Researcher: The target is a DUF4180 domain-containing protein from Treponemataceae, possibly just one domain of it, and the binder is an 84-residue minibinder.

Target: METREFNIQGIRILEILDEDLILNGPQDLLDIVSDYSIKRIVFRKEQITGDFFDLSTGLAGEILQKASNYKLYIGIVGDFENLESKSLRDFIWESNQTRQIVFKKTVKEVLRAFVK

Starting binder: SEEERREDQAFLLLLGFIVKAEELAERGVDLGDPEGRELLRELLRELVREVARELGISPERAREMVRRQMRKFREQAEEERRRQ

Co-folded model of the target and the binder:
Amino acid sequence: METREFNIQGIRILEILDEDLILNGPQDLLDIVSDYSIKRIVFRKEQITGDFFDLSTGLAGEILQKASNYKLYIGIVGDFENLESKSLRDFIWESNQTRQIVFKKTVKEVLRAFVK
Amino acid sequence: SEEERREDQAFLLLLGFIVKAEELAERGVDLGDPEGRELLRELLRELVREVARELGISPERAREMVRRQMRKFREQAEEERRRQ
Repeated sequence: METREFNIQGIRILEILDEDLILNGPQDLLDIVSDYSIKRIVFRKEQITGDFFDLSTGLAGEILQKASNYKLYIGIVGDFENLESKSLRDFIWESNQTRQIVFKKTVKEVLRAFVK
Repeated sequence: SEEERREDQAFLLLLGFIVKAEELAERGVDLGDPEGRELLRELLRELVREVARELGISPERAREMVRRQMRKFREQAEEERRRQ
């Protein structure tokens, strides 16, 4: 799997570069964490199953629960402006405040969120 | 491009400075008082030296790059607050 690692004063961060990877559920997240031993992971929006962004599936909640339990931090890079679903917009806004999962336009913005 | 790589490298070094500053605050240093501000100035001088060394540029150019990165960092933080 193609990746890039950042190390910012001992804070290790893994960016997933493999365009074919799709995160389909909490186990996929845990497998990546186990394989790389890194707890801060950056995905692109296109690497996340669409079910995550449909809040009625419960998948976002499942992933958030696992991230909380295992002290994992997730960044999702993409365009999150002009989303039609108000509940999704509210979820993203709230998620960016708590920072367990952050939604940002660029990798640099995710990195900044991870070190604060 | 080469300039873009330098900007990215300077950005990563600035994040290192942010981590060091946060560590001081976590240890109870008040970064807003005179002693805390002096410690921040020391960290900033170290950042400038590190940028100059890592990028192979003069200290003056390194200071300019650090100022630009700090300004971008501030502007991005302000823009994010406005969107909320």

What is the site like?

Modeller: All structures and binding effects here are computed, and none is measured. The target offers a hydrophobic patch of F6, I8, I11, L111 and V115, bordered by Q9 and by charged residues including K104, K108, E109, R112 and K116. The binder's first helix lays F11, L12, L15 and V19 along the patch, while its third helix runs toward the target's W93 and Q97.

Researcher: The starting binder is our first parent sequence. Is my colleague right that K20->A + Q76->R + E80->K + R83->Q binds more poorly?

Modeller: Yes, it is predicted to bind far more poorly, with no reliable placement on the target. The binder's E80 forms salt bridges with the target's K104 and R112. Lysine there, and arginine at 76, would bring positive charge toward a positive surface. Repulsion is plausible, though K20->A also shortens the side chain resting on the target's Q9.

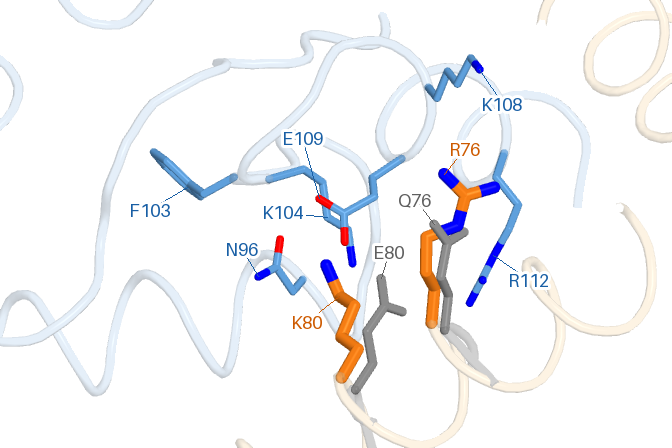
E80->K and Q76->R overlaid on the parent pose near the target's K104, E109 and R112, with old side chains gray, new ones orange and target residues blue. These views use one predicted model apiece and draw its polar contacts as dashes; the text follows the consensus of the predictions, so the two can differ.

Researcher: Is L12->Q + A77->D harmful or helpful?

Modeller: Very harmful, by prediction. The binder's Q12 still meets the target's F6, but a polar amide probably suits that ring less than leucine does. D77 gains a salt bridge to the target's K116, while the binder's Q84 loses its hydrogen bond to Q97. The new charge pair is not enough.

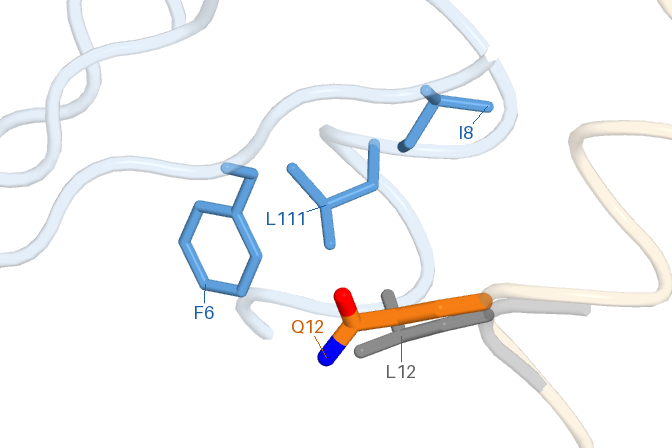
L12->Q beside the target's F6, I8 and L111.

Researcher: How does I18->V + F73->H look?

Modeller: Promising: predicted binding improves, and this becomes the parent sequence. The binder's F73 lies against the target's R112 and hydrogen-bonds to it through the backbone. H73 keeps both packing and a hydrogen bond, with a ring that has polar atoms of its own. The binder's F11 and Q76 now rest on R112 too, and E80 pairs with the target's K116. Position 18 only grazes the target before and after, but its share cannot be separated.

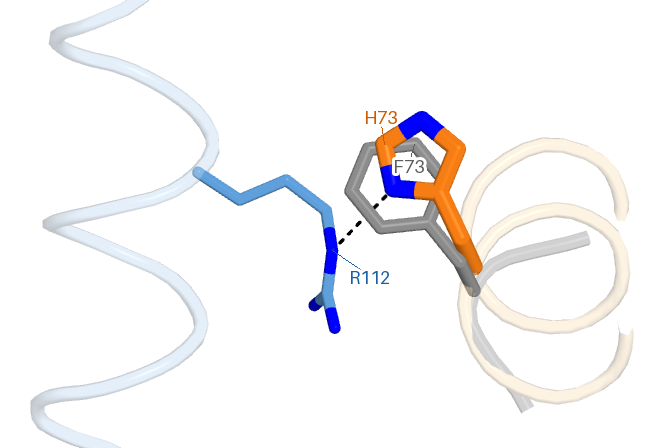
F73->H beside the target's R112.

Researcher: Does G16->S + V18->D disrupt association?

Modeller: Yes, severely in the model. The binder's S16 gains contact with the target's Q9, but D18 loses valine's light touch on V115. The binder's L15 and V19 also part from V115 and I11, respectively. A carboxylate at the hydrophobic patch's edge may unsettle the helix, as might the added bulk at 16.

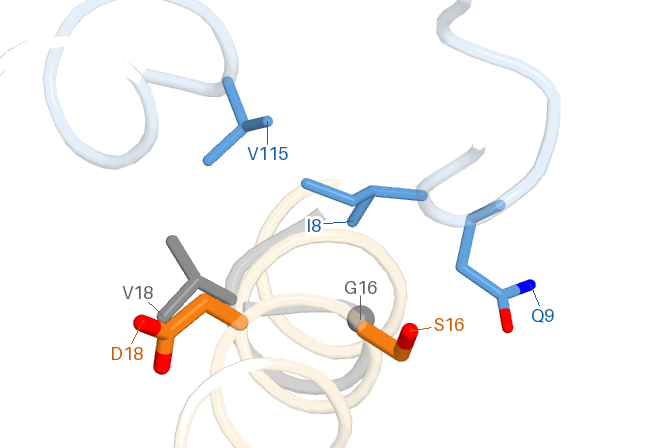
G16->S and V18->D near the target's I8, Q9 and V115.

Researcher: Evaluate L15->Q + R83->K against the parent sequence.

Modeller: It is expected to underperform badly, and no dependable complex emerges. The binder's L15 sits amid the target's I8, L111, R112 and V115, where glutamine would bury a polar group. That seems a likelier cause than R83->K, which keeps the same charge near the target's K105.

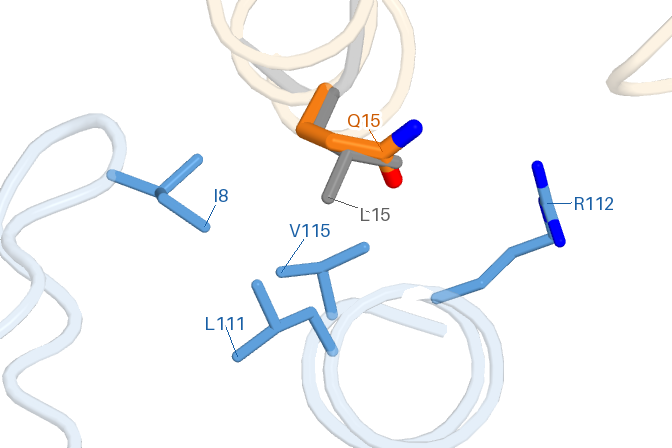
L15->Q overlaid on the parent pose among the target's I8, L111, R112 and V115.

Researcher: Classify F11->V + K20->Y + E80->Q + R83->H by its effect on affinity.

Modeller: Strongly affinity-reducing, as predicted, with its position on the target uncertain. The binder's F11 spans the target's L111 and the long side chains of K108 and R112, a reach valine lacks. Q80 also gives up the charge that pairs with the target's K104 and K116. Either loss could matter, as could the other substitutions.

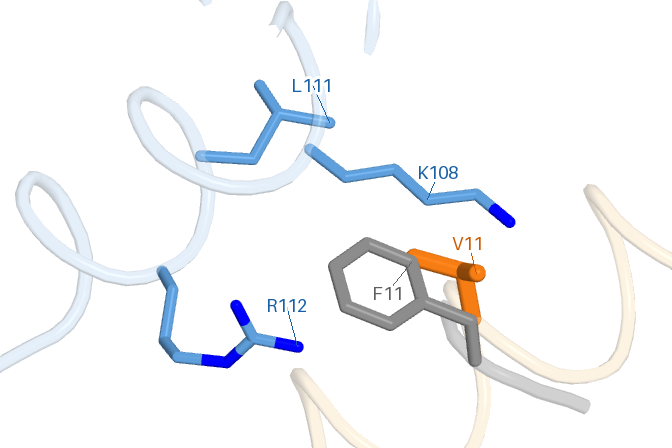
F11->V overlaid on the parent pose near the target's K108, L111 and R112.

Researcher: My colleague expects weaker binding from F11->W + L12->M + G16->D + E80->T. Is that so?

Modeller: Yes, much weaker in the prediction, which finds no convincing fit. Tryptophan may be too large for the space the binder's F11 fills, and M12 changes the shape facing the target's F6. D16 would put charge near the target's I8, while T80 cannot form salt bridges. None can be singled out.

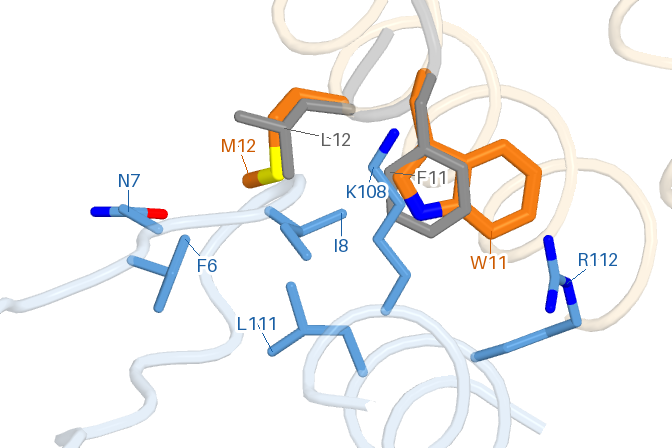
F11->W and L12->M overlaid on the parent pose near the target's F6, K108, L111 and R112.

Researcher: Does G36->A + E64->R + H73->F + Q76->E help or harm the complex?

Modeller: It harms the modelled complex. Binder positions 36 and 64 stay clear of the target. F73 touches the target's R112 without histidine's hydrogen bond, and E76 trades glutamine's hydrogen bond to E109 for a salt bridge to R112. The binder's F11 and L15 both lose R112, and F11 loses L111, suggesting that packing here matters more than an extra charge pair.

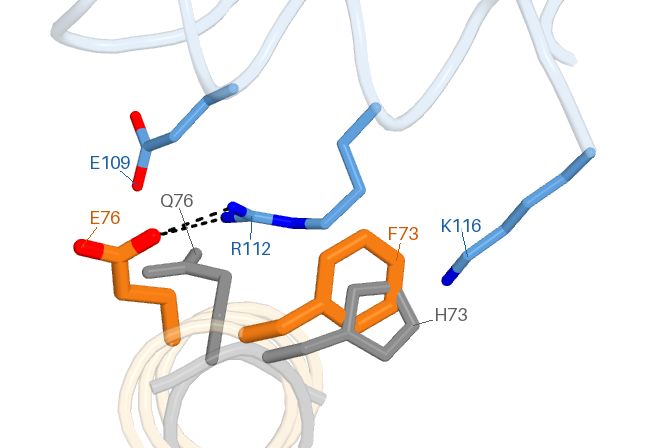
Q76->E and H73->F near the target's E109, R112 and K116.

Researcher: How does F11->L + E80->L look?

Modeller: Very poor: computed binding deteriorates, and the binder has no settled position. L11 stays hydrophobic but lacks the broad ring that covers the target's K108, L111 and R112. L80 offers nothing to the charges of the target's K104 and K116. Every substitution at 11 so far comes with one at 80, so their effects are entangled.

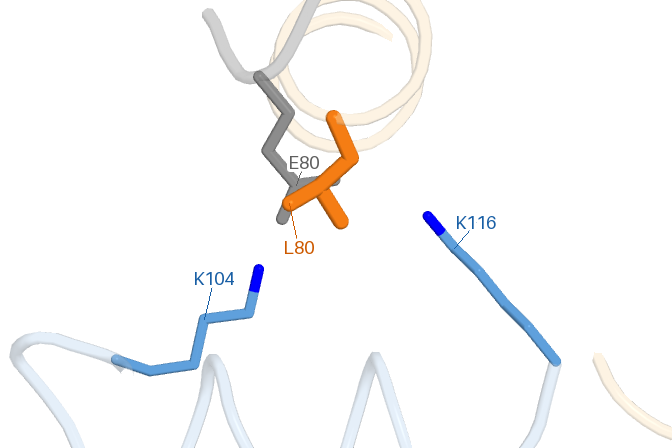
E80->L overlaid on the parent pose near the target's K104 and K116.

Researcher: Does Q76->F + R83->E disrupt association?

Modeller: No, predicted association is promoted, and this is the new parent sequence. The binder's F76 gives up a hydrogen bond to the target's E109 but spreads across K108, E109 and R112, whose carbon chains can support a ring. E83 removes a positive charge near the target's K105, which now pairs with the binder's E79. Both may help, even though the binder's F11 loses contact with L111 and R112.

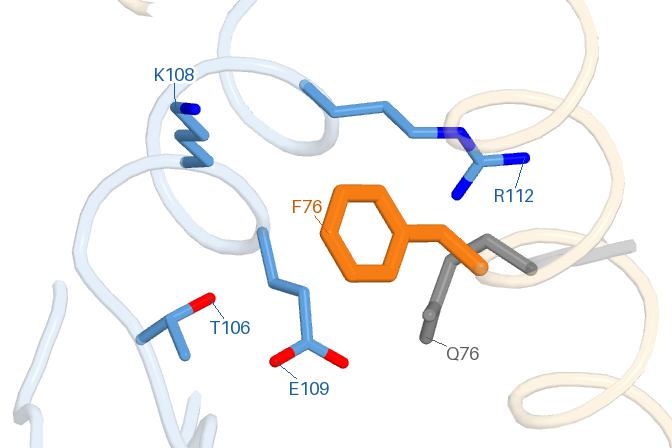
Q76->F near the target's K108, E109 and R112.

Researcher: Evaluate E22->F + F76->L.

Modeller: It probably falls far short of the parent sequence in predicted binding. The binder's L76 keeps the target's E109 and R112 but no longer reaches K108. F22 lies against the target's K116 as glutamate does, though without the complementary charge. These modest contact changes do not fully explain so large a drop.

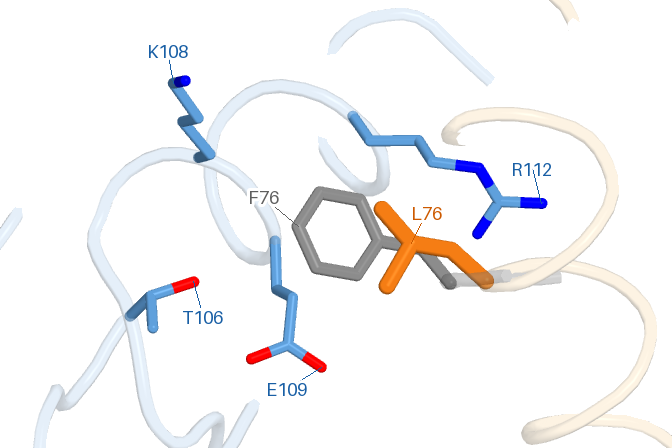
F76->L near the target's K108, E109 and R112.

Researcher: How would you classify L12->N + E26->L?

Modeller: As sharply affinity-reducing in the model, with no trustworthy docking. The binder's E26 has no lasting target contact, so suspicion falls on losing L12 against the target's F6. Asparagine, like glutamine earlier, is a polar partner for a hydrophobic ring, and it is also less comfortable in a helix.

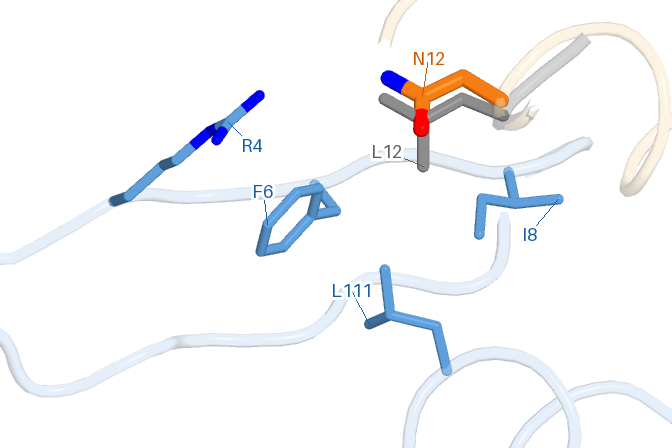
L12->N overlaid on the parent pose near the target's F6, I8 and L111.

Researcher: Is my colleague right to expect poorer binding from K20->I + F76->Y?

Modeller: Yes, predicted binding is far poorer and the arrangement is unresolved. Tyrosine adds just a hydroxyl to the binder's F76, which might crowd its seat among the target's K108, E109 and R112. But branched isoleucine also replaces the flexible K20 against the target's Q9, so the hydroxyl may not be responsible.

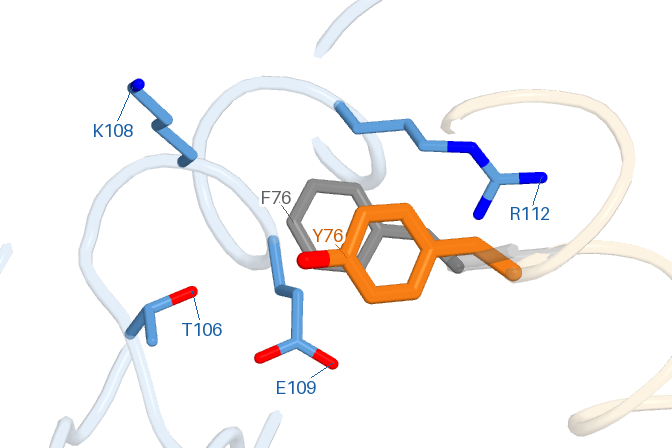
F76->Y overlaid on the parent pose near the target's K108, E109 and R112.

Researcher: Is R6->L + L14->F + E23->R + R49->E harmful or helpful?

Modeller: Helpful, by prediction, and all of it carries into the parent sequence. The binder's E23 makes no steady contact, whereas the longer R23 lies along the target's Q9 and hydrogen-bonds to its backbone. F14 brushes the target's R112, the binder's Q69 gains a hydrogen bond to it, and F11 recovers L111 and R112. The binder's F76 loses K108, and E79 loses K105. Positions 6 and 49 stay off the interface. R23 is an appealing explanation, though it is not tested alone.

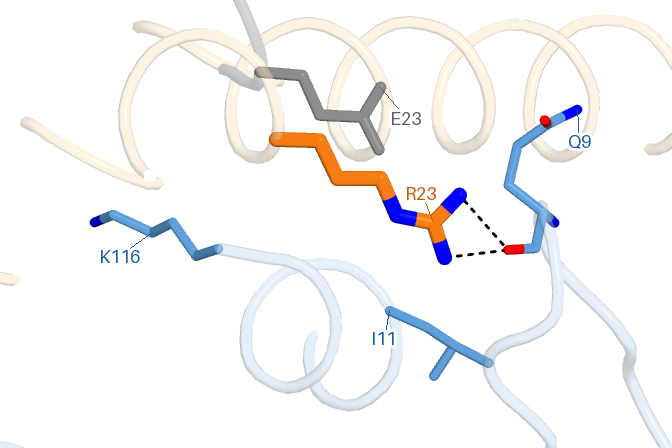
E23->R near the target's Q9, I11 and K116.

Researcher: How does F14->L + K72->I + H73->F + F76->H look?

Modeller: Very poor, with much weaker computed binding. The binder's F76 now covers the target's K104, E109, R112 and A113, but H76 retains only E109. F73 again lacks the hydrogen bond to R112, and the binder's L14, I72, F11 and L15 all lose touch with that arginine. E80 gains a salt bridge to it, which apparently cannot replace the surrounding packing.

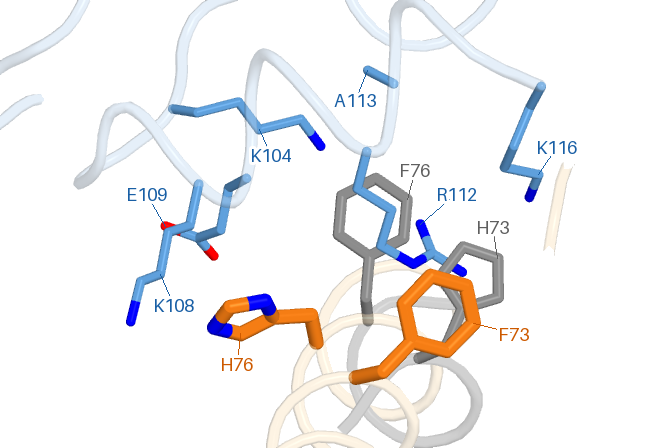
F76->H and H73->F near the target's K104, E109, R112 and A113.

Researcher: Does D8->L + E79->Y disrupt association?

Modeller: Yes, the model shows heavy disruption and no clear binding mode. Leucine cannot make the salt bridge between the binder's D8 and the target's K108. Y79 would remove a like-charge pairing with the target's E109, which sounds useful, so losing D8 is the more natural suspect.

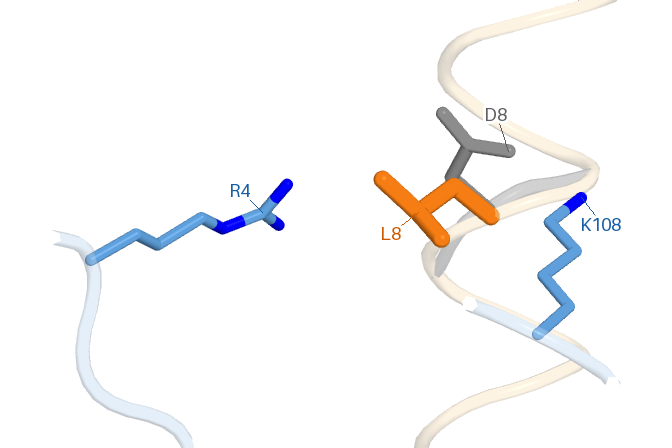
D8->L overlaid on the parent pose near the target's R4 and K108.

Researcher: Evaluate V19->N + E83->I.

Modeller: It is expected to underperform greatly, without a credible placement. The binder's V19 nestles among the target's Q9, I11 and V115, where asparagine would bring polarity to a largely hydrophobic spot. E83 has a backbone hydrogen bond with the target's W93. Isoleucine could keep that in principle, but it removes a negative charge near the target's lysines.

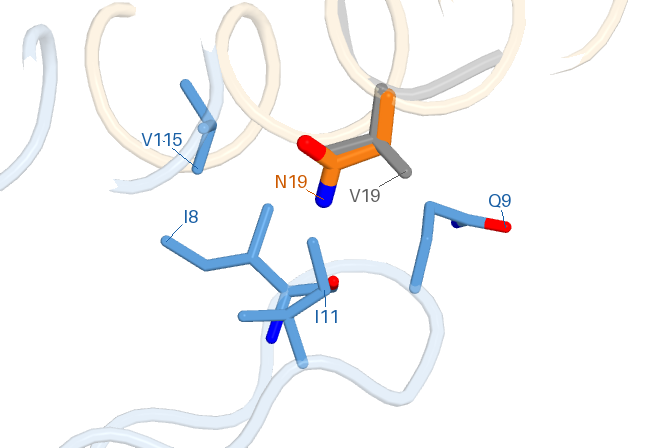
V19->N overlaid on the parent pose among the target's I8, Q9, I11 and V115.

Researcher: Classify D8->Q + H73->W.

Modeller: Markedly affinity-reducing in the prediction, and the complex is poorly defined. The binder's Q8 is polar but neutral, so it too forfeits the salt bridge to the target's K108. W73 may also be too bulky for histidine's place against the target's R112.

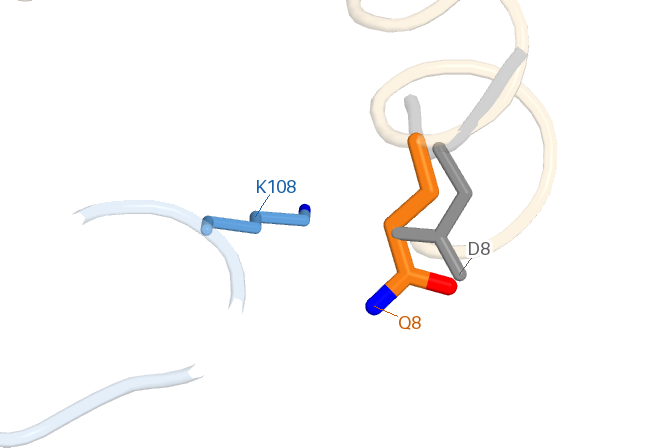
D8->Q overlaid on the parent pose near the target's K108.

Researcher: My colleague thinks L15->F + F76->E + E79->L + E80->H binds more poorly. Is that true?

Modeller: Yes, far more poorly as modelled, with no assured position on the target. Phenylalanine may overfill the binder's L15 site against the target's I8, L111 and R112. E76 swaps a ring for a negative charge beside the target's E109, and H80 would probably lose the salt bridges to R99, K104 and K116. Any relief from removing E79's charge falls short.

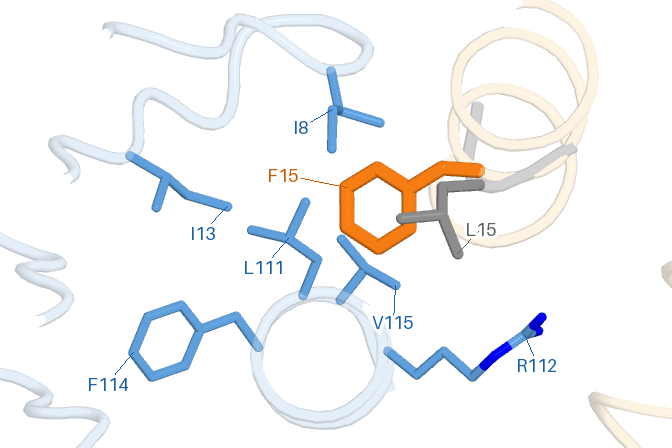
L15->F overlaid on the parent pose among the target's I8, L111, R112 and V115.

Researcher: Which design is best overall?

Modeller: The parent sequence from round 14, carrying R6->L + L14->F + I18->V + E23->R + R49->E + F73->H + Q76->F + R83->E. It is predicted to bind far better than the starting binder, with a confidently modelled interface.

Final binder: SEEERLEDQAFLLFLGFVVKAERLAERGVDLGDPEGRELLRELLRELVEEVARELGISPERAREMVRRQMRKHREFAEEERREQ

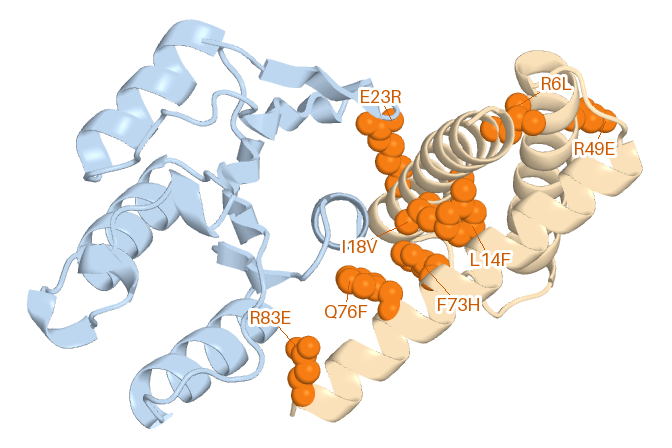
The whole final complex, with the target pale blue, the binder pale orange and side chains that differ from the start as orange spheres.

Researcher: What does this target want from a binder?

Modeller: Since substitutions always come in groups, individual preferences are inferences. On the binder's first helix, the predictions favor a hydrophobic stripe: F11 over the target's K108, L111 and R112, L12 against F6, L15 against I8 and L111, and V18 and V19 at V115. Flanking it, they favor an acidic D8 for the target's K108, and the long K20 and R23 along Q9.

On the third helix, they favor enclosing the target's R112 with hydrogen bonds from Q69 and H73 and the ring of F76. E80 supplies negative charge for the target's R99, K104 and K116, and E83 and Q84 reach W93.

The predictions argue against polar residues in the stripe, resizing the side chains at binder positions 11, 15 or 76, removing the charge at 8 or 80, and trading packing around the target's R112 for another salt bridge.